The starting design is an antibody Fv against an HNH domain-containing protein from Pseudomonadota; the target sequence may be a single domain of that protein. Every structure and outcome here is computed, and none has been measured.

Target: MSQSFLPPDTPQFRRLWEAQEGLCALCGKPMPASRAEMDHATLWKKWRPTYDHIIALARGGPDHESNLQLAHALCNKRKGMG

Starting design: VH: QVQLQESGPGLVKPSETLSLTCTVSGFSMSLYLWHWVRQAPGKGLEWLGVIASDGGAYYNTPFTSRLTISVDTSKNQFSLKLSSVTAADTAVYYCARGLLISLDHWGQGTLVTVSS VL: EIVLTQSPDFQSVTPKEKVTITCRASQSVYNDLHWYQQKPDQSPKLLIKHANRLQSGIPSRFSGSGSGTDFTLTINSLEAEDAATYYCQQGLNGEATFGQGTKLEIK

Folding the sequences together gives this model.
Amino acid sequence: MSQSFLPPDTPQFRRLWEAQEGLCALCGKPMPASRAEMDHATLWKKWRPTYDHIIALARGGPDHESNLQLAHALCNKRKGMG
Amino acid sequence: QVQLQESGPGLVKPSETLSLTCTVSGFSMSLYLWHWVRQAPGKGLEWLGVIASDGGAYYNTPFTSRLTISVDTSKNQFSLKLSSVTAADTAVYYCARGLLISLDHWGQGTLVTVSS
Amino acid sequence: EIVLTQSPDFQSVTPKEKVTITCRASQSVYNDLHWYQQKPDQSPKLLIKHANRLQSGIPSRFSGSGSGTDFTLTINSLEAEDAATYYCQQGLNGEATFGQGTKLEIK
């Protein structure tokens, strides 16, 4: 089973997922908990949960777990456009 | 039960450094971001900056040259130093806990007056 | 730079009425918009997080809606204890930006 088909199984990921009630921090819509919730791999690549830095590292944000949130891969990419 | 409490001098002379400490009780600091926010008398809320428990700090742009935020996890404290103060820095200063960009717990606030 | 503009700046309202406060962002903040209540001489208190999620311990007469640039805080059947100033806050890019505030007085 590929790791790209499942969200990270870490205490940090579970903590954020619970605090966000499974919703994307950027758009507020549900994130799929696994690849099985998506009809196509392309949809999974767009909508899978990803880590997002609350304050981007490029802007000097802390490289620390407390500066993380979960967002759809696509929402995270759009926030980082620039 | 999370509690935050600001402490420090309530009167600071112009051109000197304003120094405050926030004491955190009821949980570990490592899970959250730690913020300073101020409010001038009769005015709105102004965000100053934030620090993670590893010491990584990020400051609101107008304050980057004067503001230092620091953390001491062994004492469950984080601190603010604002240099070269003027009367415009007179405000109630709040510390707050950040979870996913919302500020879910706030200290009671402490008034700091900048006066000669 | 994201600017949050609240409307109205001030409103005098009668108990039991429905009150609506708006917050407009100068660009999309998605659902990264939070509401705070500040009573006189008190600290701000988080009411609504992520546009529409009620914070634990907050009465159900408070609700939030909206996404993108236009957000609304609603108080159904206003109570006298709701006299306060209300602030919206966004955190996109990790900087907490507050609106200018909306003051509610009960008459």
């Amino acid at each position: 089973m590929s790791q790209s088909f499942l969200p990270p199984d870490t205490p940090q990921f579970r903590r954020l997922w619970e605090a966000q009630e499974g919703l994307c921090a950027l758009c507020g819509k549900p994130m799929p908990a696994s690849r099985a919730e998506m009809d196509h791999a392309t949809l999974w690549k767009k909508w899978r949960p990803t880590y997002d830095h609350i304050i981007a590292l490029a802007r000097g944000g802390p490289d620390h777990e407390s500066n993380l949130q979960l967002a759809h891969a696509l929402c995270n990419k759009r926030k980082g456009m620039g | 039960q999370v509690q935050l409490q600001e402490s420090g001098p309530g009167l600071v002379k112009p051109s000197e450094t304003l120094s405050l400490t926030c004491t955190v009780s009821g949980f570990s600091m490592s899970l959250y971001l730690w913020h300073w926010v101020r409010q001038a008398p009769g005015k709105g809320l102004e965000w100053l900056g934030v620090i993670a428990s590893d010491g990584g700090a990020y400051y609101n742009t107008p304050f980057t040259s004067r503001l230092t935020i620091s953390v001491d996890t062994s004492k469950n404290q984080f601190s603010l130093k604002l240099s070269s103060v003027t009367a415009a820095d007179t405000a109630v200063y709040y510390c707050a806990r950040g979870l996913l960009i919302s500020l879910d717990h706030w200290g009671q606030g402490t008034l700091v007056t900048v006066s000669s | 730079e994201i600017v949050l503009t609240q409307s109205p700046d001030f409103q005098s309202v009668t108990p039991k009425e429905k009150v609506t406060i708006t917050c407009r962002a100068s660009q999309s903040v998605y659902n990264d918009l939070h509401w705070y209540q500040q009573k006189p001489d008190q600290s701000p208190k988080l009411l609504i997080k992520h546009a529409n999620r009620l914070q634990s311990g907050i009465p159900s007469r408070f609700s939030g809606s909206g996404s993108g640039t236009d957000f609304t805080l609603t108080i159904n059947s206003l109570e006298a204890e709701d006299a306060a100033t209300y602030y919206c806050q966004q955190g996109l890019n990790g900087e907490a930006t507050f609106g200018q505030g909306t003051k509610l007085e009960i008459k």

Binder residues carry H: for the heavy chain or L: for the light chain, and target residues have no prefix. Numbering runs sequentially along each chain and follows no antibody scheme.

The Fv sits mostly on target loops. In CDR-H1, H:L31 lies against R15 and H:L33 against S66 and N67. CDR-H2 covers I55, R59, P62 and H64. CDR-H3 sets H:L100 against A19, Q20 and Q69, and H:I101 against I54. On the light chain, CDR-L1 follows L26 through G28, and L:R53 of CDR-L2 forms a salt bridge with E21. CDR-L3 adds a backbone hydrogen bond from L:G94 to I54 and a salt bridge from L:E95 to R59.

## Trial 1: H:L31G, H:A52S and L:E95L

Together, H:L31G, H:A52S and L:E95L are expected to hurt. In the incumbent, the best design so far, H:L31 rests on R15, H:A52 meets P62 and H64, and L:E95 pairs with R59. The mutations remove a packing side chain, add a hydroxyl at a close contact and take away the charge behind a salt bridge. The variant cannot be placed reliably on the target, and any of these changes could be responsible.

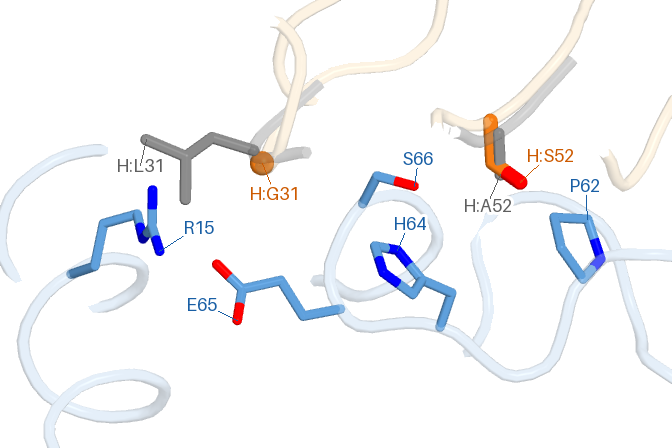
H:A52S and H:L31G near R15, P62 and H64, with old side chains in gray, new ones in orange and target residues in blue. Here and below, any dashes link polar atoms that lie close in one sampled model; the discussion ignores those that don't recur across predictions.

## Trial 2: L:R53H

The calculation disfavors L:R53H. The arginine hydrogen-bonds to the A19 backbone, lies along Q20, E21 and L23, and pairs with the charge of E21. Histidine is shorter and mostly neutral, so it probably cannot do the same work, though there is no dependable pose to check this against.

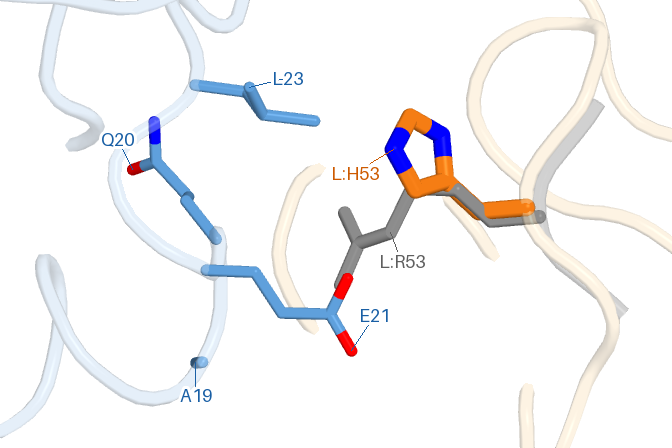
L:R53H beside target residues A19, Q20, E21 and L23.

## Trial 3: H:D54G

H:D54G is expected to hurt. The aspartate leans on H64, whereas glycine has no side chain to offer and may make CDR-H2 more flexible. Both explanations are inferences, because the variant's placement is uncertain.

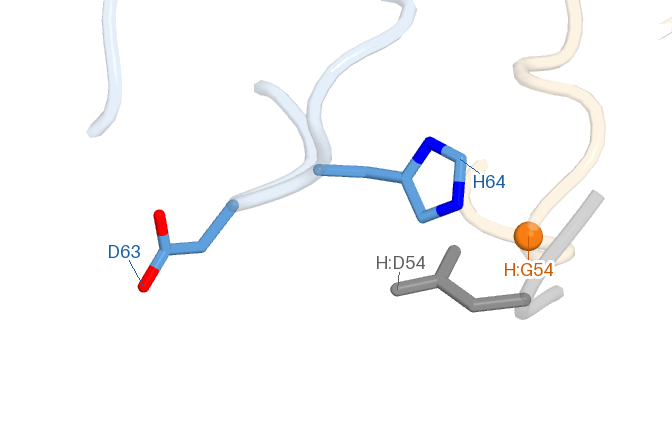
H:D54G with D63 and H64 of the target.

## Trial 4: H:L100M

H:L100M is disfavored by the calculation. Leucine fits against A19, Q20 and Q69, while the methionine variant has no clear pose. Both residues are hydrophobic, which suggests that leucine's compact, branched shape suits this spot better than a longer, more flexible chain.

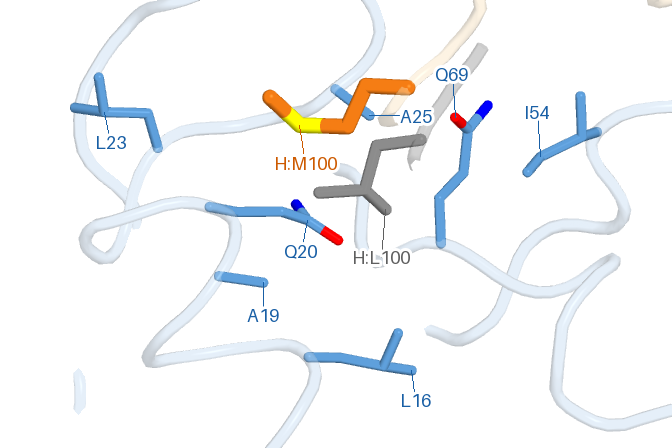
H:L100M among target residues including A19, Q20, I54 and Q69.

## Trial 5: H:G56M

The mutation H:G56M is expected to hurt. Glycine only grazes P62, and no trustworthy contacts can be assigned to methionine. The loop may need the backbone freedom of glycine, or may have to shift to fit a side chain.

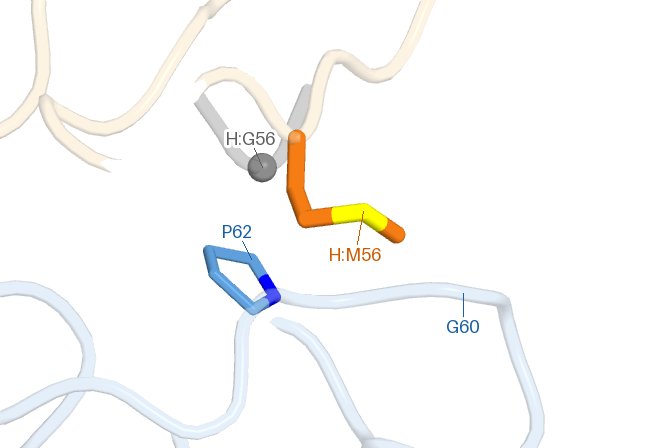
H:G56M next to target residues G60 and P62.

## Trial 6: H:Y58Q

The calculation disfavors H:Y58Q. Tyrosine lies against I55 and R59 and hydrogen-bonds to the latter. Glutamine can also form hydrogen bonds but lacks the broad ring, so lost packing is a plausible cause. The variant's pose is too uncertain to confirm it.

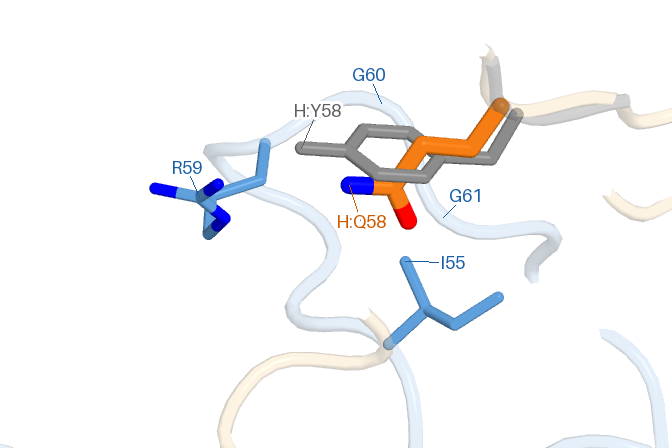
H:Y58Q with target residues I55, R59, G60 and G61.

## Trial 7: H:S53E

H:S53E is disfavored relative to the incumbent. Serine makes a hydrogen bond to H64, and the glutamate variant finds no convincing position on the target. A longer, negatively charged side chain may fit poorly here, particularly with E65 nearby.

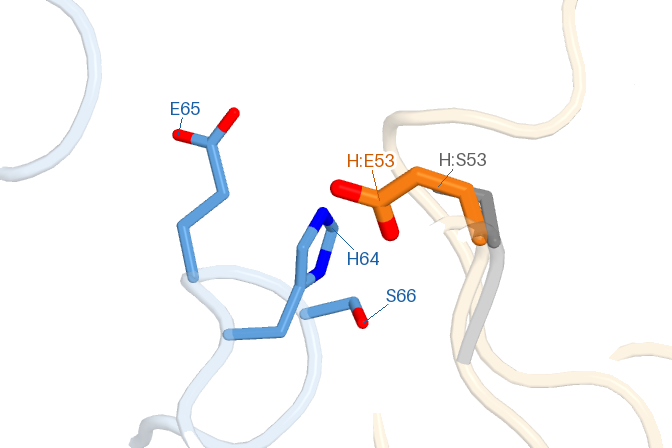
H:S53E, overlaid on the incumbent's pose, near H64, E65 and S66.

## Trial 8: H:G56S, H:I101P and L:Y30N

Combining H:G56S, H:I101P and L:Y30N is expected to hurt. Beforehand, H:G56 brushes P62, H:I101 contacts I54 and L:Y30 covers L26. Serine and proline restrict their loops, and asparagine offers L26 little nonpolar surface. The new contacts are unresolved and the effects cannot be separated. The starting design remains the incumbent.

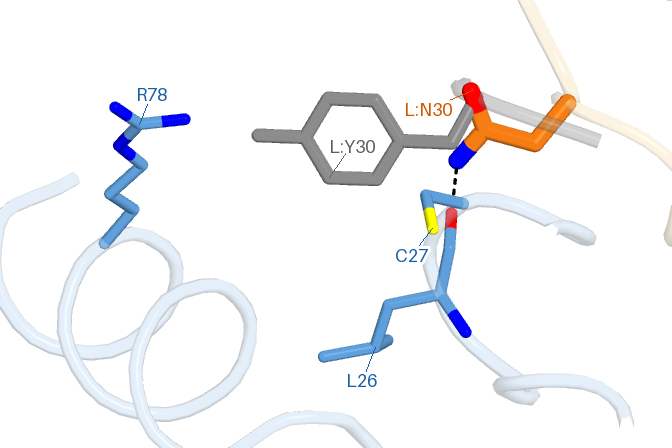
L:Y30N near target residues L26, C27 and R78.

## Trial 9: L:A96W

L:A96W is strongly favored by the calculation. Alanine at this CDR-L3 position makes no consistent contact with the target, while tryptophan reaches I54 and I55. The large indole ring probably fills unused space and shields these hydrophobic side chains from water. As the only change, it accounts for the gain, and the variant becomes the incumbent.

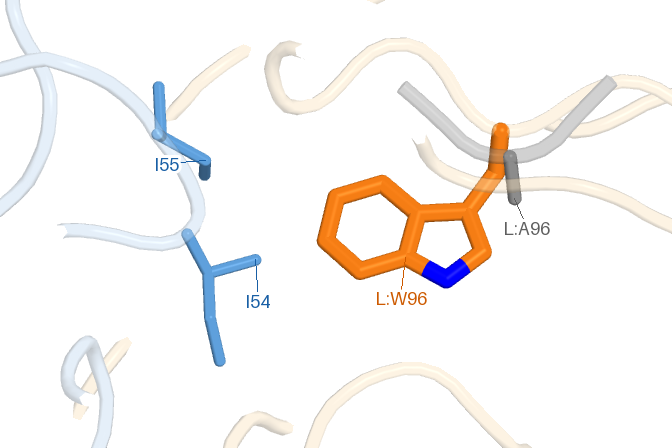
L:A96W with target residues I54 and I55.

## Trial 10: H:I101T

H:I101T is expected to help, and is carried forward with L:A96W. Isoleucine and threonine both rest on I54, so the contacts do not explain the gain. Threonine keeps the branch at the beta carbon while being smaller and more polar, which might suit a site now shared with L:W96.

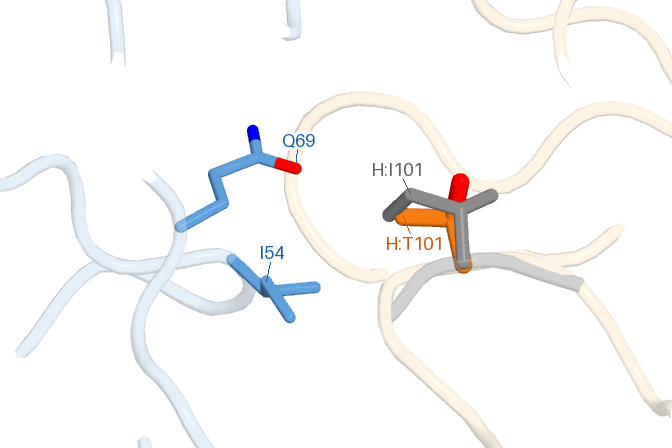
H:I101T beside target residues I54 and Q69.

## Trial 11: H:A52F

The calculation strongly disfavors H:A52F. Alanine sits against P62 and H64. Phenylalanine keeps P62 and reaches I55, S66 and N67, but leaves H64. Elsewhere, H:Y58 stops packing against R59 and H:T101 loses I54, while L:R53 picks up L23. The ring seems to act as a wedge, making its own contacts at the expense of the surrounding fit.

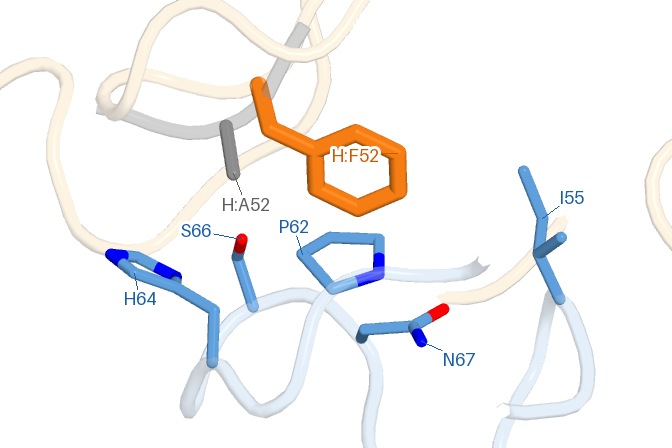
H:A52F among target residues I55, P62, H64, S66 and N67.

## Trial 12: L:Y30I, L:N93Q and L:G94Y

As a set, L:Y30I, L:N93Q and L:G94Y are expected to hurt badly. The incumbent's L:Y30 touches L26 and K79, and isoleucine keeps only L26. L:Q93 meets K79 instead of making the backbone hydrogen bond to R59. L:Y94 lies against R59 but lacks glycine's backbone bond to I54.

The changes spread: L:R53 loses its bond to A19 and its packing against E21 while gaining L23, H:Y58 reaches G60, and L:N31 bonds to the C27 backbone. Disturbed backbone bonding in CDR-L3 is a plausible cause, though no mutation is tested alone.

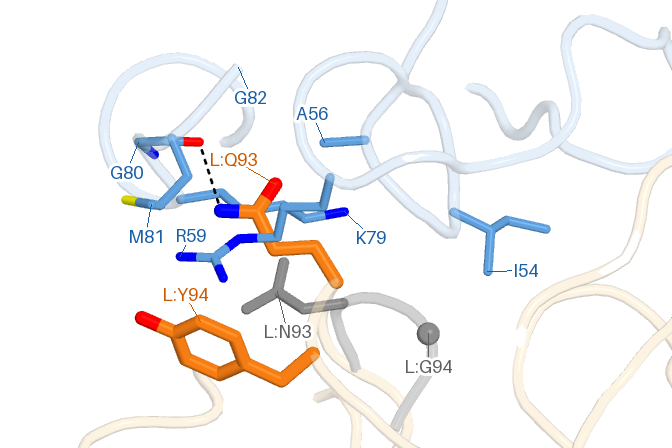
L:N93Q and L:G94Y near target residues including I54, R59 and K79.

## Trial 13: H:L33Y

H:L33Y is heavily disfavored by the calculation. Leucine contacts S66 in the incumbent. Tyrosine extends to I54, P62 and N67 as well and hydrogen-bonds to N67, while H:L31 gains E65. These added contacts do not explain the outcome, although the larger residue may crowd the site.

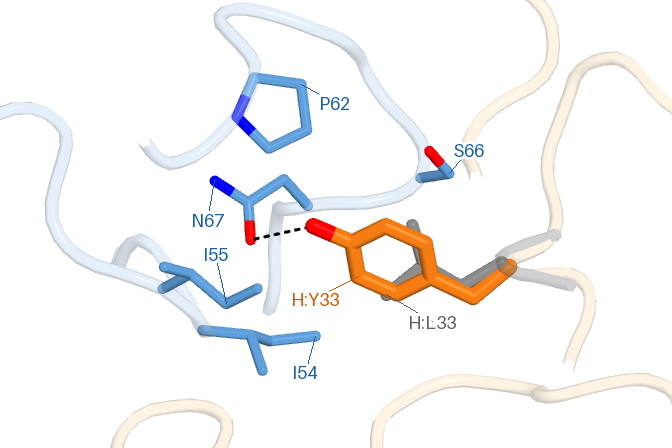
H:L33Y with target residues I54, P62, S66 and N67.

## Trial 14: H:D54S, L:Y30W and L:N31V

The combination of H:D54S, L:Y30W and L:N31V is favored by the calculation, and all three join the incumbent. Where L:Y30 touches L26 and K79, tryptophan also spreads over C27, C75 and R78. L:V31 keeps the backbone bond to L26 and the contact with C27, and adds G28. H:S54 rests on H64 as the aspartate does, although H:S53 loses its hydrogen bond there.

Wider aromatic packing across the target's loop and helix could explain the gain, but the credit belongs to the set.

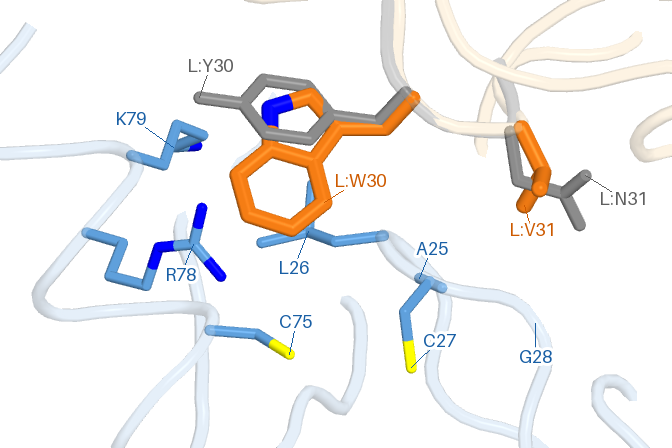
L:Y30W and L:N31V with target residues L26, C27, G28, C75, R78 and K79.

## Trial 15: H:A52L, L:G91S and L:G94T

H:A52L, L:G91S and L:G94T together are expected to hurt greatly. In the incumbent, H:A52 meets P62 and H64, L:G91 skims I54, and L:G94 bonds to the I54 backbone. The variant yields no reliable pose. Each mutation enlarges a small residue close to the target, so crowding is a reasonable guess, but it cannot be pinned on one position.

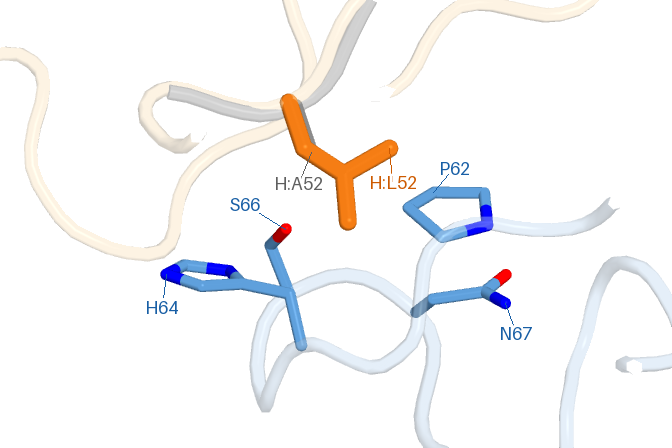
H:A52L, superimposed on the incumbent's pose, near P62, H64, S66 and N67.

## Trial 16: H:G56W

The calculation disfavors H:G56W. In place of glycine's faint contact with P62, tryptophan lies across G60, G61 and P62 and hydrogen-bonds to the G60 backbone. L:R53 also gains L23. However, H:A52 loses P62 and H64, and H:S54 loses H64. Fitting a side chain here appears to displace CDR-H2, a reading that also fits the methionine and serine variants.

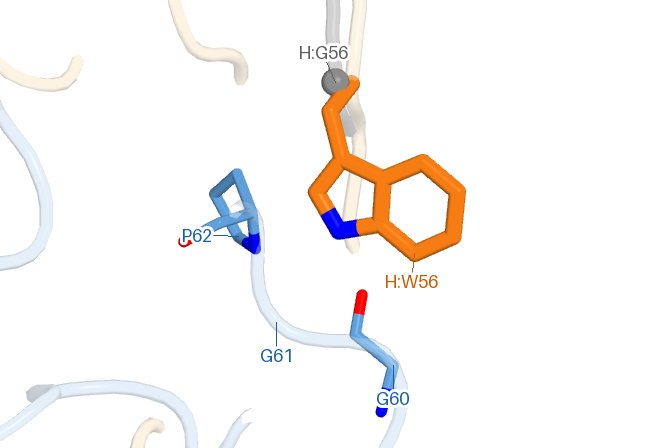
H:G56W beside target residues G60, G61 and P62.

## The resulting design and what the target prefers

The best design overall comes from trial 14 and carries H:D54S, H:I101T, L:Y30W, L:N31V and L:A96W. It is strongly favored over the start, and its interface is predicted with confidence.

Final design: VH: QVQLQESGPGLVKPSETLSLTCTVSGFSMSLYLWHWVRQAPGKGLEWLGVIASSGGAYYNTPFTSRLTISVDTSKNQFSLKLSSVTAADTAVYYCARGLLTSLDHWGQGTLVTVSS VL: EIVLTQSPDFQSVTPKEKVTITCRASQSVWVDLHWYQQKPDQSPKLLIKHANRLQSGIPSRFSGSGSGTDFTLTINSLEAEDAATYYCQQGLNGEWTFGQGTKLEIK

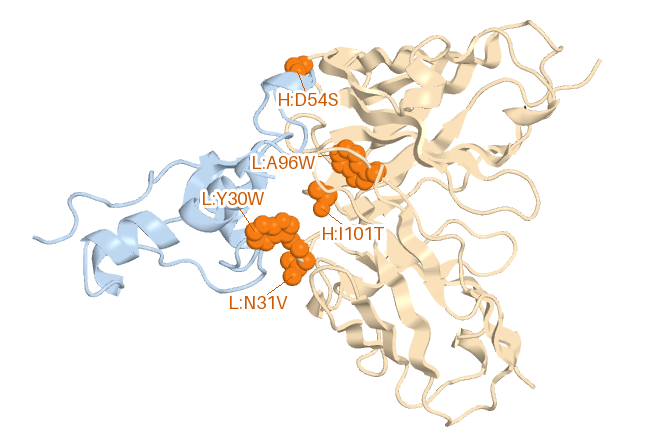
The whole final complex, with the target pale blue, the binder pale orange and side chains that differ from the start as orange spheres.

The predictions favor a binder that covers I54 and I55, most clearly through the large aromatic L:W96, with H:Y58 and the small, branched H:T101 alongside. They also favor L:W30 spanning L26, C27 and the helix from C75 to K79, although it is tested only together with L:V31 and H:S54. Near Q20 they prefer the branched H:L100 and the long, positive L:R53, which pairs with E21. The favored design retains the acidic L:E95 opposite R59, H:L31 against R15, and backbone hydrogen bonds from L:V31 to L26, L:N93 to R59 and L:G94 to I54.

Along the target loop from G60 to N67, the predictions favor modest size: alanine at H:A52, serine at H:S53, a short side chain at H:S54, glycine at H:G56 and leucine at H:L33. They argue against adding bulk there, even when it brings new contacts, and against shortening L:R53 or removing the ring of H:Y58. Enlarging L:G94 also looks best avoided, though that evidence comes only from combined mutations.